Researcher: The target is a SET domain-containing protein from Dothideomycetes.

Target sequence: MGQSDRTRSGSKSTSVTPNNWPPGVVYLHQPCYSKRLQTDAAATLTFSKSDLPSTEEPRKCKGPFANVKITPIFVPSHPANGQSGLFAAQHLPPDTFILPYIGYVHGPNDLDENSDYDLSLDRELGIGVDASKMGNEARFINDYRGVSAAPNAEFRHVFVDVGKGRVEKRMGVFVLSAGKSGKRAKGIEKGREILVSYGKGFWTERMGADG

Starting minibinder: SSFFGEDFSDIFEEFSKKFPKNGGFKFSNLPEVKSKLSELGLSPEDLEEALMFFYFKFFDGDDDFDDDDYDDEYFFPRNAPGARRYLRNFLRQQ

Backbone model:
Amino acid sequence: MGQSDRTRSGSKSTSVTPNNWPPGVVYLHQPCYSKRLQTDAAATLTFSKSDLPSTEEPRKCKGPFANVKITPIFVPSHPANGQSGLFAAQHLPPDTFILPYIGYVHGPNDLDENSDYDLSLDRELGIGVDASKMGNEARFINDYRGVSAAPNAEFRHVFVDVGKGRVEKRMGVFVLSAGKSGKRAKGIEKGREILVSYGKGFWTERMGADG
Amino acid sequence: SSFFGEDFSDIFEEFSKKFPKNGGFKFSNLPEVKSKLSELGLSPEDLEEALMFFYFKFFDGDDDFDDDDYDDEYFFPRNAPGARRYLRNFLRQQ
Repeated sequence: MGQSDRTRSGSKSTSVTPNNWPPGVVYLHQPCYSKRLQTDAAATLTFSKSDLPSTEEPRKCKGPFANVKITPIFVPSHPANGQSGLFAAQHLPPDTFILPYIGYVHGPNDLDENSDYDLSLDRELGIGVDASKMGNEARFINDYRGVSAAPNAEFRHVFVDVGKGRVEKRMGVFVLSAGKSGKRAKGIEKGREILVSYGKGFWTERMGADG
Repeated sequence: SSFFGEDFSDIFEEFSKKFPKNGGFKFSNLPEVKSKLSELGLSPEDLEEALMFFYFKFFDGDDDFDDDDYDDEYFFPRNAPGARRYLRNFLRQQ
């Protein structure tokens, strides 16, 4: 069995993590759902494909995602210096779906208030996706502030085909539209950092109307 | 703004005059802001909140972005991962 040992141990394994994935974080190909999610909350996230509006088409997507690249940042002026960012590995046109934001899906009872990776999935039910301990490449997406004059991507809900006539609602990352003036018509060029606007809603809730 | 009192409002107005909207306030300016805010005797927690106020008030980008393209329905703000990471990374480098 010498050949099988070589094949198992040393090959360009089809496993499973992208380059530069951190050793203390579990890479997920699909969301990990909290056992404490209530039944009605779970029903919000997974439903029949036939229930989608005719203008929605379910997406098939599995990581690792070849259209993106995790890259360490060694630029002193970059606010994430000493951490990583997510970069386009190919040209990404306006309005293009890039990848889902995968992580631990939880309700209010499982909230980790210290997480820097917890993204809202359903605001009214208090459902979040926490990528602090497990997730995918989307956890490396940085805020545009301090890096660029504007973001080039945003989060939107997306519906993912999970087989057997079922879809799951997830948070997806999309290239911004070309904009009213067409100023973003290039989308995200290969090699550019993918940047979103975090935090407007965060600050509004913390500061209230006073500012 | 009277968010942290009138001395804070004076500092905020000082920087607002120095850096007109979209007009050159950069992440490298946060140490100067922190130095000025430190004169107010804020707790470490209040200092972080004051710095976050400056971050969001001065780093907003192009007006076209603010007008049409930002819909925060998906950005429930309980843990704004990018902003808090940036400020904590910045503070550790001081």

Modeller: The structures and binding outcomes here are all predictions, with no measured affinities behind them.

Researcher: The first round mutates the binder from F to W at position 27 and P to R at position 81. F27 rests on target P79, and P81 on target D116, Y117 and Y198. What happens?

Modeller: The modelled interaction gets much stronger, and this becomes the template, the design later mutations build on. W27 keeps the contact with P79, while R81 forms a salt bridge with target E113. That charge pairing may help, but neither mutation can be credited alone.

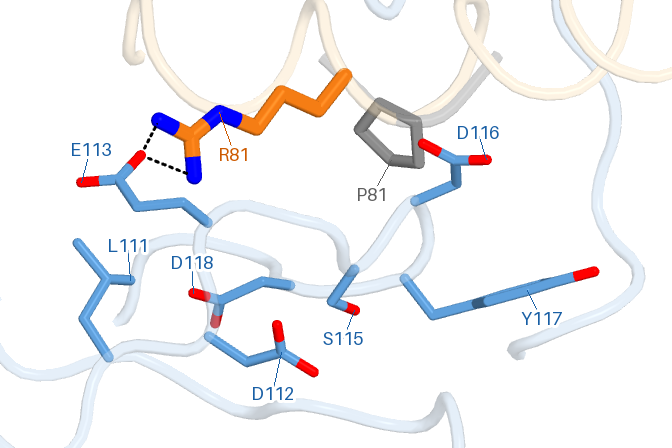
P to R at binder position 81 near target E113, D116 and Y117, with the old side chain gray, the new one orange and target residues blue. Each close-up shows one of several predicted models, with close polar atoms joined by dashes; the description keeps to bonds found in a majority of the models.

Researcher: Next is A to E at position 80. This helix residue lies against target F202 and shares a backbone hydrogen bond with target Y198.

Modeller: Predicted binding weakens sharply, so A80 stays. No reliable bound arrangement emerges. A larger, charged side chain probably fits poorly where the backbone comes so close to an aromatic surface.

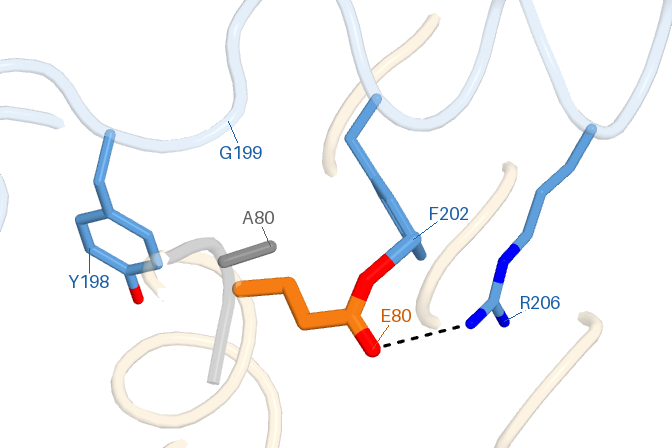
A to E at binder position 80, beside target Y198, G199 and F202.

Researcher: What about Y to D at position 74 with N to F at position 79? Y74 touches target F155, R156 and H157. N79 touches target L119 and hydrogen-bonds to the backbone of S120.

Modeller: The modelled interaction is far weaker, and both are dropped. The binder's placement becomes uncertain. Phenylalanine cannot make asparagine's side-chain hydrogen bond, and aspartate gives up a ring, so either could be responsible.

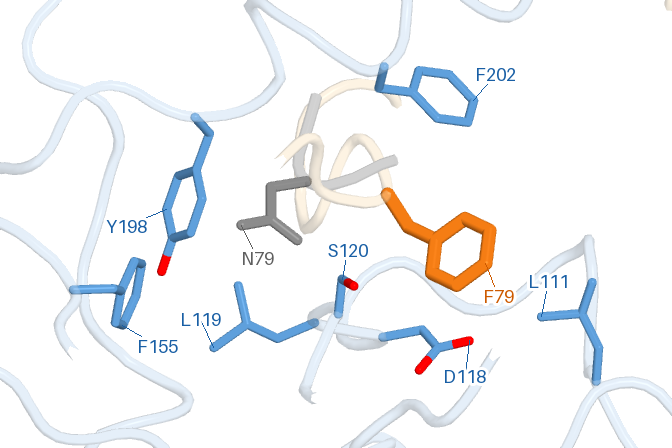
N to F at binder position 79, near target D118, L119 and S120.

Researcher: And G to H at position 82? The glycine only grazes target D116 and Y198.

Modeller: That strengthens the modelled interaction, and H82 joins the template. It hydrogen-bonds to target Y101 and nestles against D116, Y117, D118, L119 and Y198. It seems to fill space that glycine leaves empty, with a ring suited to both aromatic and polar neighbours. The gain comes even though binder R81 loses its salt bridge.

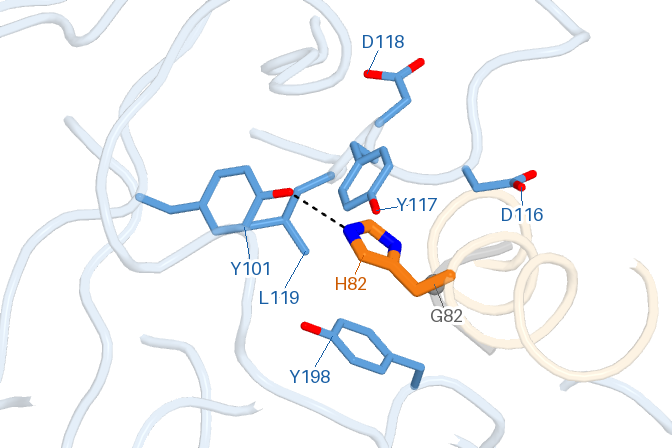
G to H at binder position 82, among target Y101, Y117, L119 and Y198.

Researcher: Now D to T at position 67 and R to Y at position 85. D67 pairs with target R184. R85 hydrogen-bonds to target Q83, N142 and the I141 backbone, and lies along D116 and Y117.

Modeller: Together they make the modelled interaction much weaker, and neither is kept. There is no dependable structure to inspect. Tyrosine is unlikely to reproduce arginine's hydrogen-bond network, but the lost charge at 67 could matter too.

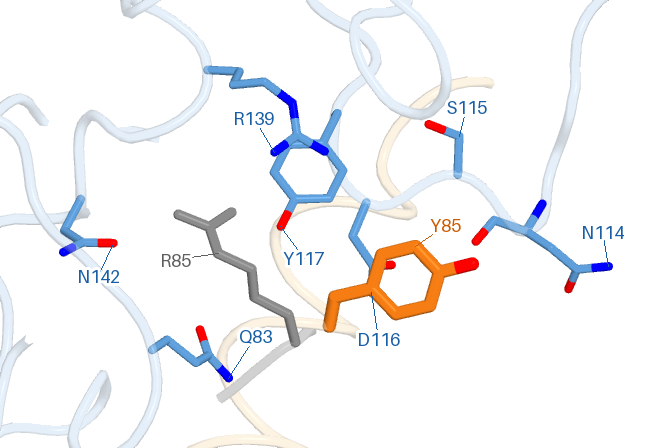
R to Y at binder position 85, near target Q83, Y117 and N142.

Researcher: How does F to K at position 4 fare? This loop residue has no consistent contact with the target.

Modeller: Predicted binding falls steeply, so the template keeps F4. The variant has no trustworthy placement, and the contacts don't explain why. Perhaps the phenylalanine supports the binder's own fold.

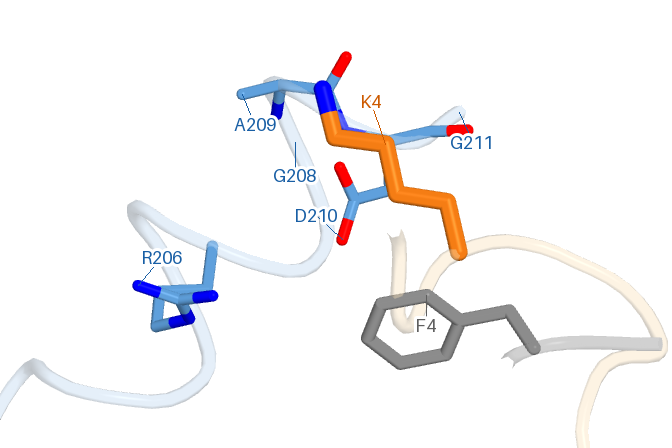
F to K at binder position 4, with target R206, D210 and G211.

Researcher: Then D to W at position 68, another loop residue without a steady target partner.

Modeller: A much weaker modelled interaction results, and D68 stays. W68 reaches target K200, but binder A80 loses its backbone bond to Y198, and binder N79 leaves L119. The bulky ring may shift the acidic loop and unsettle the neighbouring helix.

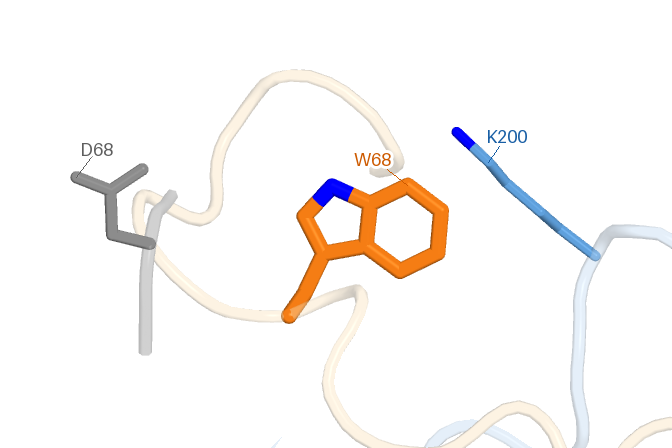
D to W at binder position 68, with target K200.

Researcher: What of F to L at position 59 and F to D at position 76? F59 sits against target R145 and G146, and F76 against target S120 and R123.

Modeller: The modelled interaction gets stronger, and both enter the template. L59 keeps the same partners. D76 adds a hydrogen bond to S120, and binder F75 gains a backbone bond to R123. Aspartate plausibly suits this polar, positive patch, though its share cannot be separated from leucine's.

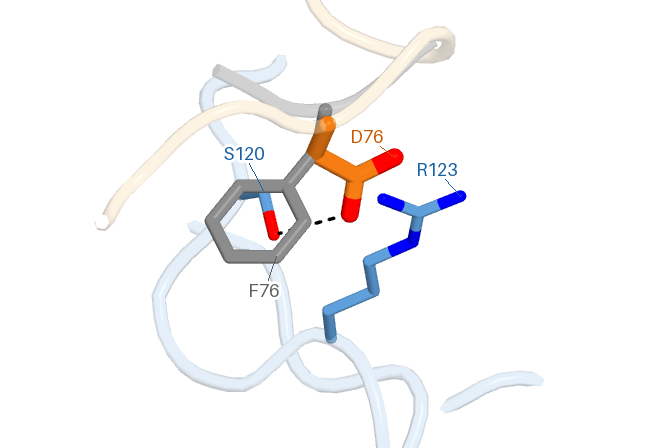
F to D at binder position 76, beside target S120 and R123.

Researcher: Next come F to R at position 12 and R to M at position 84. F12 has no lasting target contact here. R84 makes a salt bridge with target D116 and hydrogen-bonds to the backbone of E113, N114 and S115.

Modeller: Predicted binding is far weaker, leaving the template as it is. No convincing complex forms. Methionine can replace neither arginine's charge nor its hydrogen bonds, although arginine at 12 might also disturb the binder's first helix.

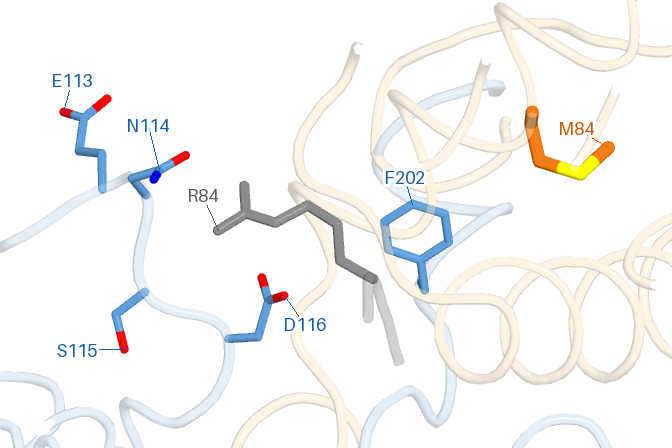
R to M at binder position 84, near target E113, N114, S115 and D116.

Researcher: And F to Y at position 65 with D to E at position 69? F65 leans on target P151. D69 touches target G179 and K180, bonding to the latter's backbone.

Modeller: The modelled interaction hardly changes, so neither is adopted. Y65 keeps P151 and adds target A150 and a backbone bond to R184, while E69 has no stable partner. The gains and losses may cancel.

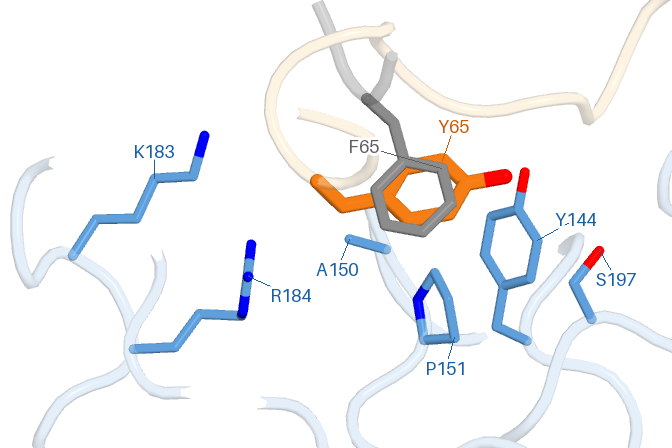
F to Y at binder position 65, near target A150, P151 and R184.

Researcher: Consider D to E at position 68 and Y to E at position 74. In this template D68 pairs with target K180, and Y74 rests on target R156 and H157.

Modeller: Predicted strength stays about level, and the template stands. E68 preserves the salt bridge, and E74 trades ring packing for a salt bridge with target R123. Since an acid is tolerated at 74 here, F79 looks the likelier cause of the earlier loss, though the template and the acid both differ.

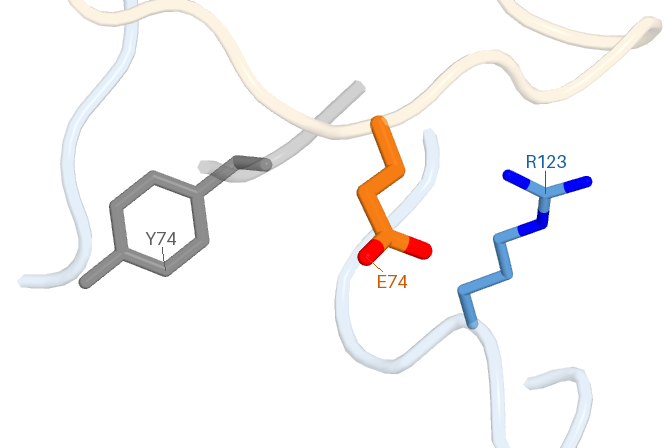
Y to E at binder position 74, with target R123.

Researcher: What does Y to F at position 55 do? Y55 touches target P79, D143 and R145, hydrogen-bonding to D143 and the R145 backbone.

Modeller: It leaves the modelled interaction essentially unchanged, and Y55 remains. F55 loses both hydrogen bonds but keeps all three neighbours, suggesting that the hydroxyl adds little to the ring's packing.

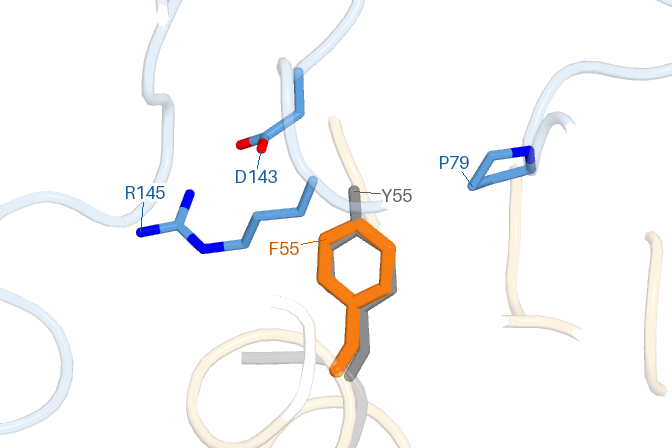
Y to F at binder position 55, against target P79, D143 and R145.

Researcher: Now E to D at position 49 and Y to I at position 70. E49 forms a salt bridge with target R206, and Y70 contacts target L176 and K200.

Modeller: There is no clear shift in predicted binding, and neither is carried forward. The shorter D49 scarcely reaches R206, and I70 swaps side-chain packing for a backbone bond to K200. Neither original contact appears essential.

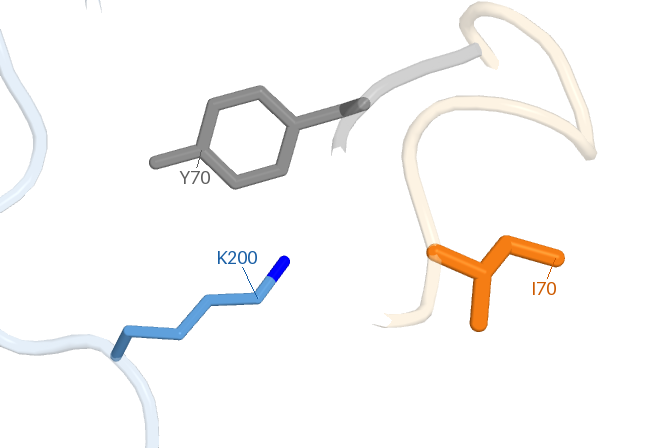
Y to I at binder position 70, with target K200.

Researcher: How about D to A at position 69 and Y to F at position 70? The old residues touch target G179 and K180, and target L176 and K200, respectively.

Modeller: The modelled interaction holds roughly steady, as does the template. A69 loses hold of the target, F70 retains only K200, and binder D68 loses its salt bridge. This stretch of loop seems to contribute little through any one contact.

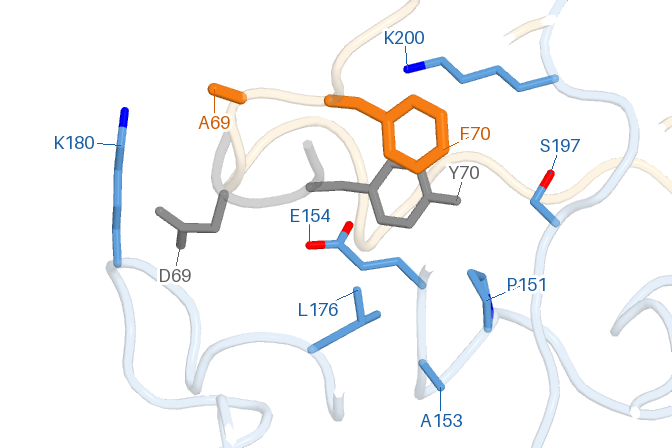
D to A at binder position 69 and Y to F at position 70, near target L176, K180 and K200.

Researcher: Take W to F at position 27 and H to G at position 82, both starting residues. W27 covers target S77 and P79. H82 packs among target Y101, Y117, D118, L119 and Y198, with hydrogen bonds to the nearby backbone.

Modeller: The modelled interaction weakens, so W27 and H82 stay. F27 touches only P79, and G82 just brushes D116 and Y198. Emptying that site is the likely cost, given histidine's earlier gain on its own, but position 27 may contribute.

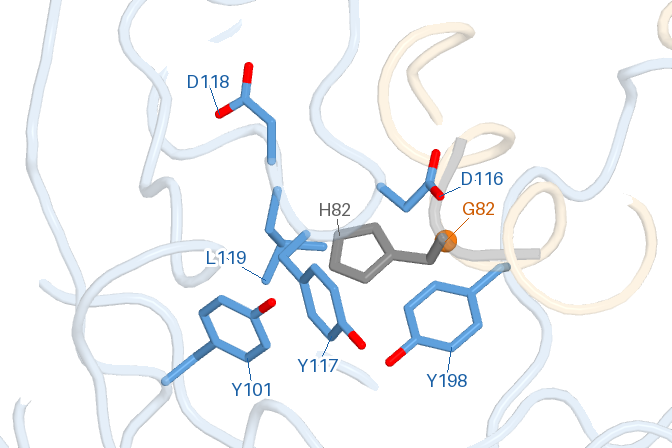
H to G at binder position 82, among target Y101, Y117, L119 and Y198.

Researcher: And R to K at position 88? R88 hydrogen-bonds to target N114 and forms a salt bridge with D116.

Modeller: Predicted binding is much the same, and R88 is retained. K88 keeps the salt bridge without the bonds to N114, so a positive charge may be enough here.

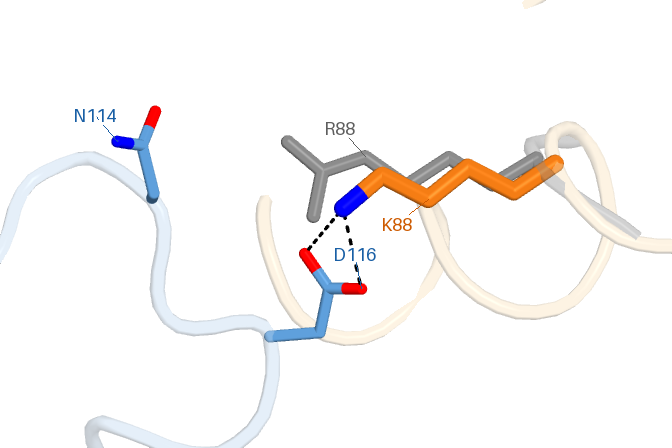
R to K at binder position 88, beside target N114 and D116.

Researcher: Which design comes out best overall?

Modeller: The template carrying W27, L59, D76, R81 and H82. Its interface is confidently modelled, and its predicted binding is much stronger than the starting design's.

Final sequence: SSFFGEDFSDIFEEFSKKFPKNGGFKWSNLPEVKSKLSELGLSPEDLEEALMFFYFKFLDGDDDFDDDDYDDEYFDPRNARHARRYLRNFLRQQ

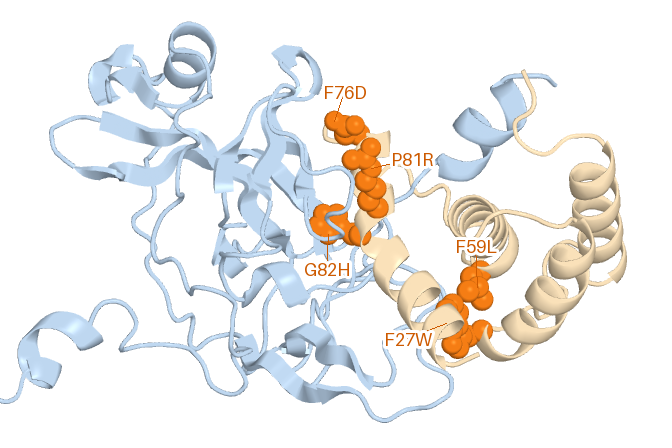
The whole final complex, with the target pale blue, the binder pale orange and side chains that differ from the start as orange spheres.

Researcher: So what does this target want from a binder?

Modeller: The predictions favor an interface centred on the binder's last helix: a small alanine at 80 against target Y198 and F202, and histidine at 82 filling the site by target Y101 and L119. Paired mutations give less certain support for asparagine at 79, hydrogen-bonding arginines at 84 and 85, and aspartate at 76 by target S120 and R123. Tryptophan at 27, leucine at 59 and arginine at 81 belong to favored pairs, though R81 ends without a steady target contact.

Either tested ring serves at binder position 55, either positive residue at 88, and positions 49, 65, 69 and 70 tolerate the changes tried. The predictions argue against glutamate at 80, glycine at 82, tryptophan at 68 and lysine at 4, the last two despite replacing residues with no steady target contact when mutated.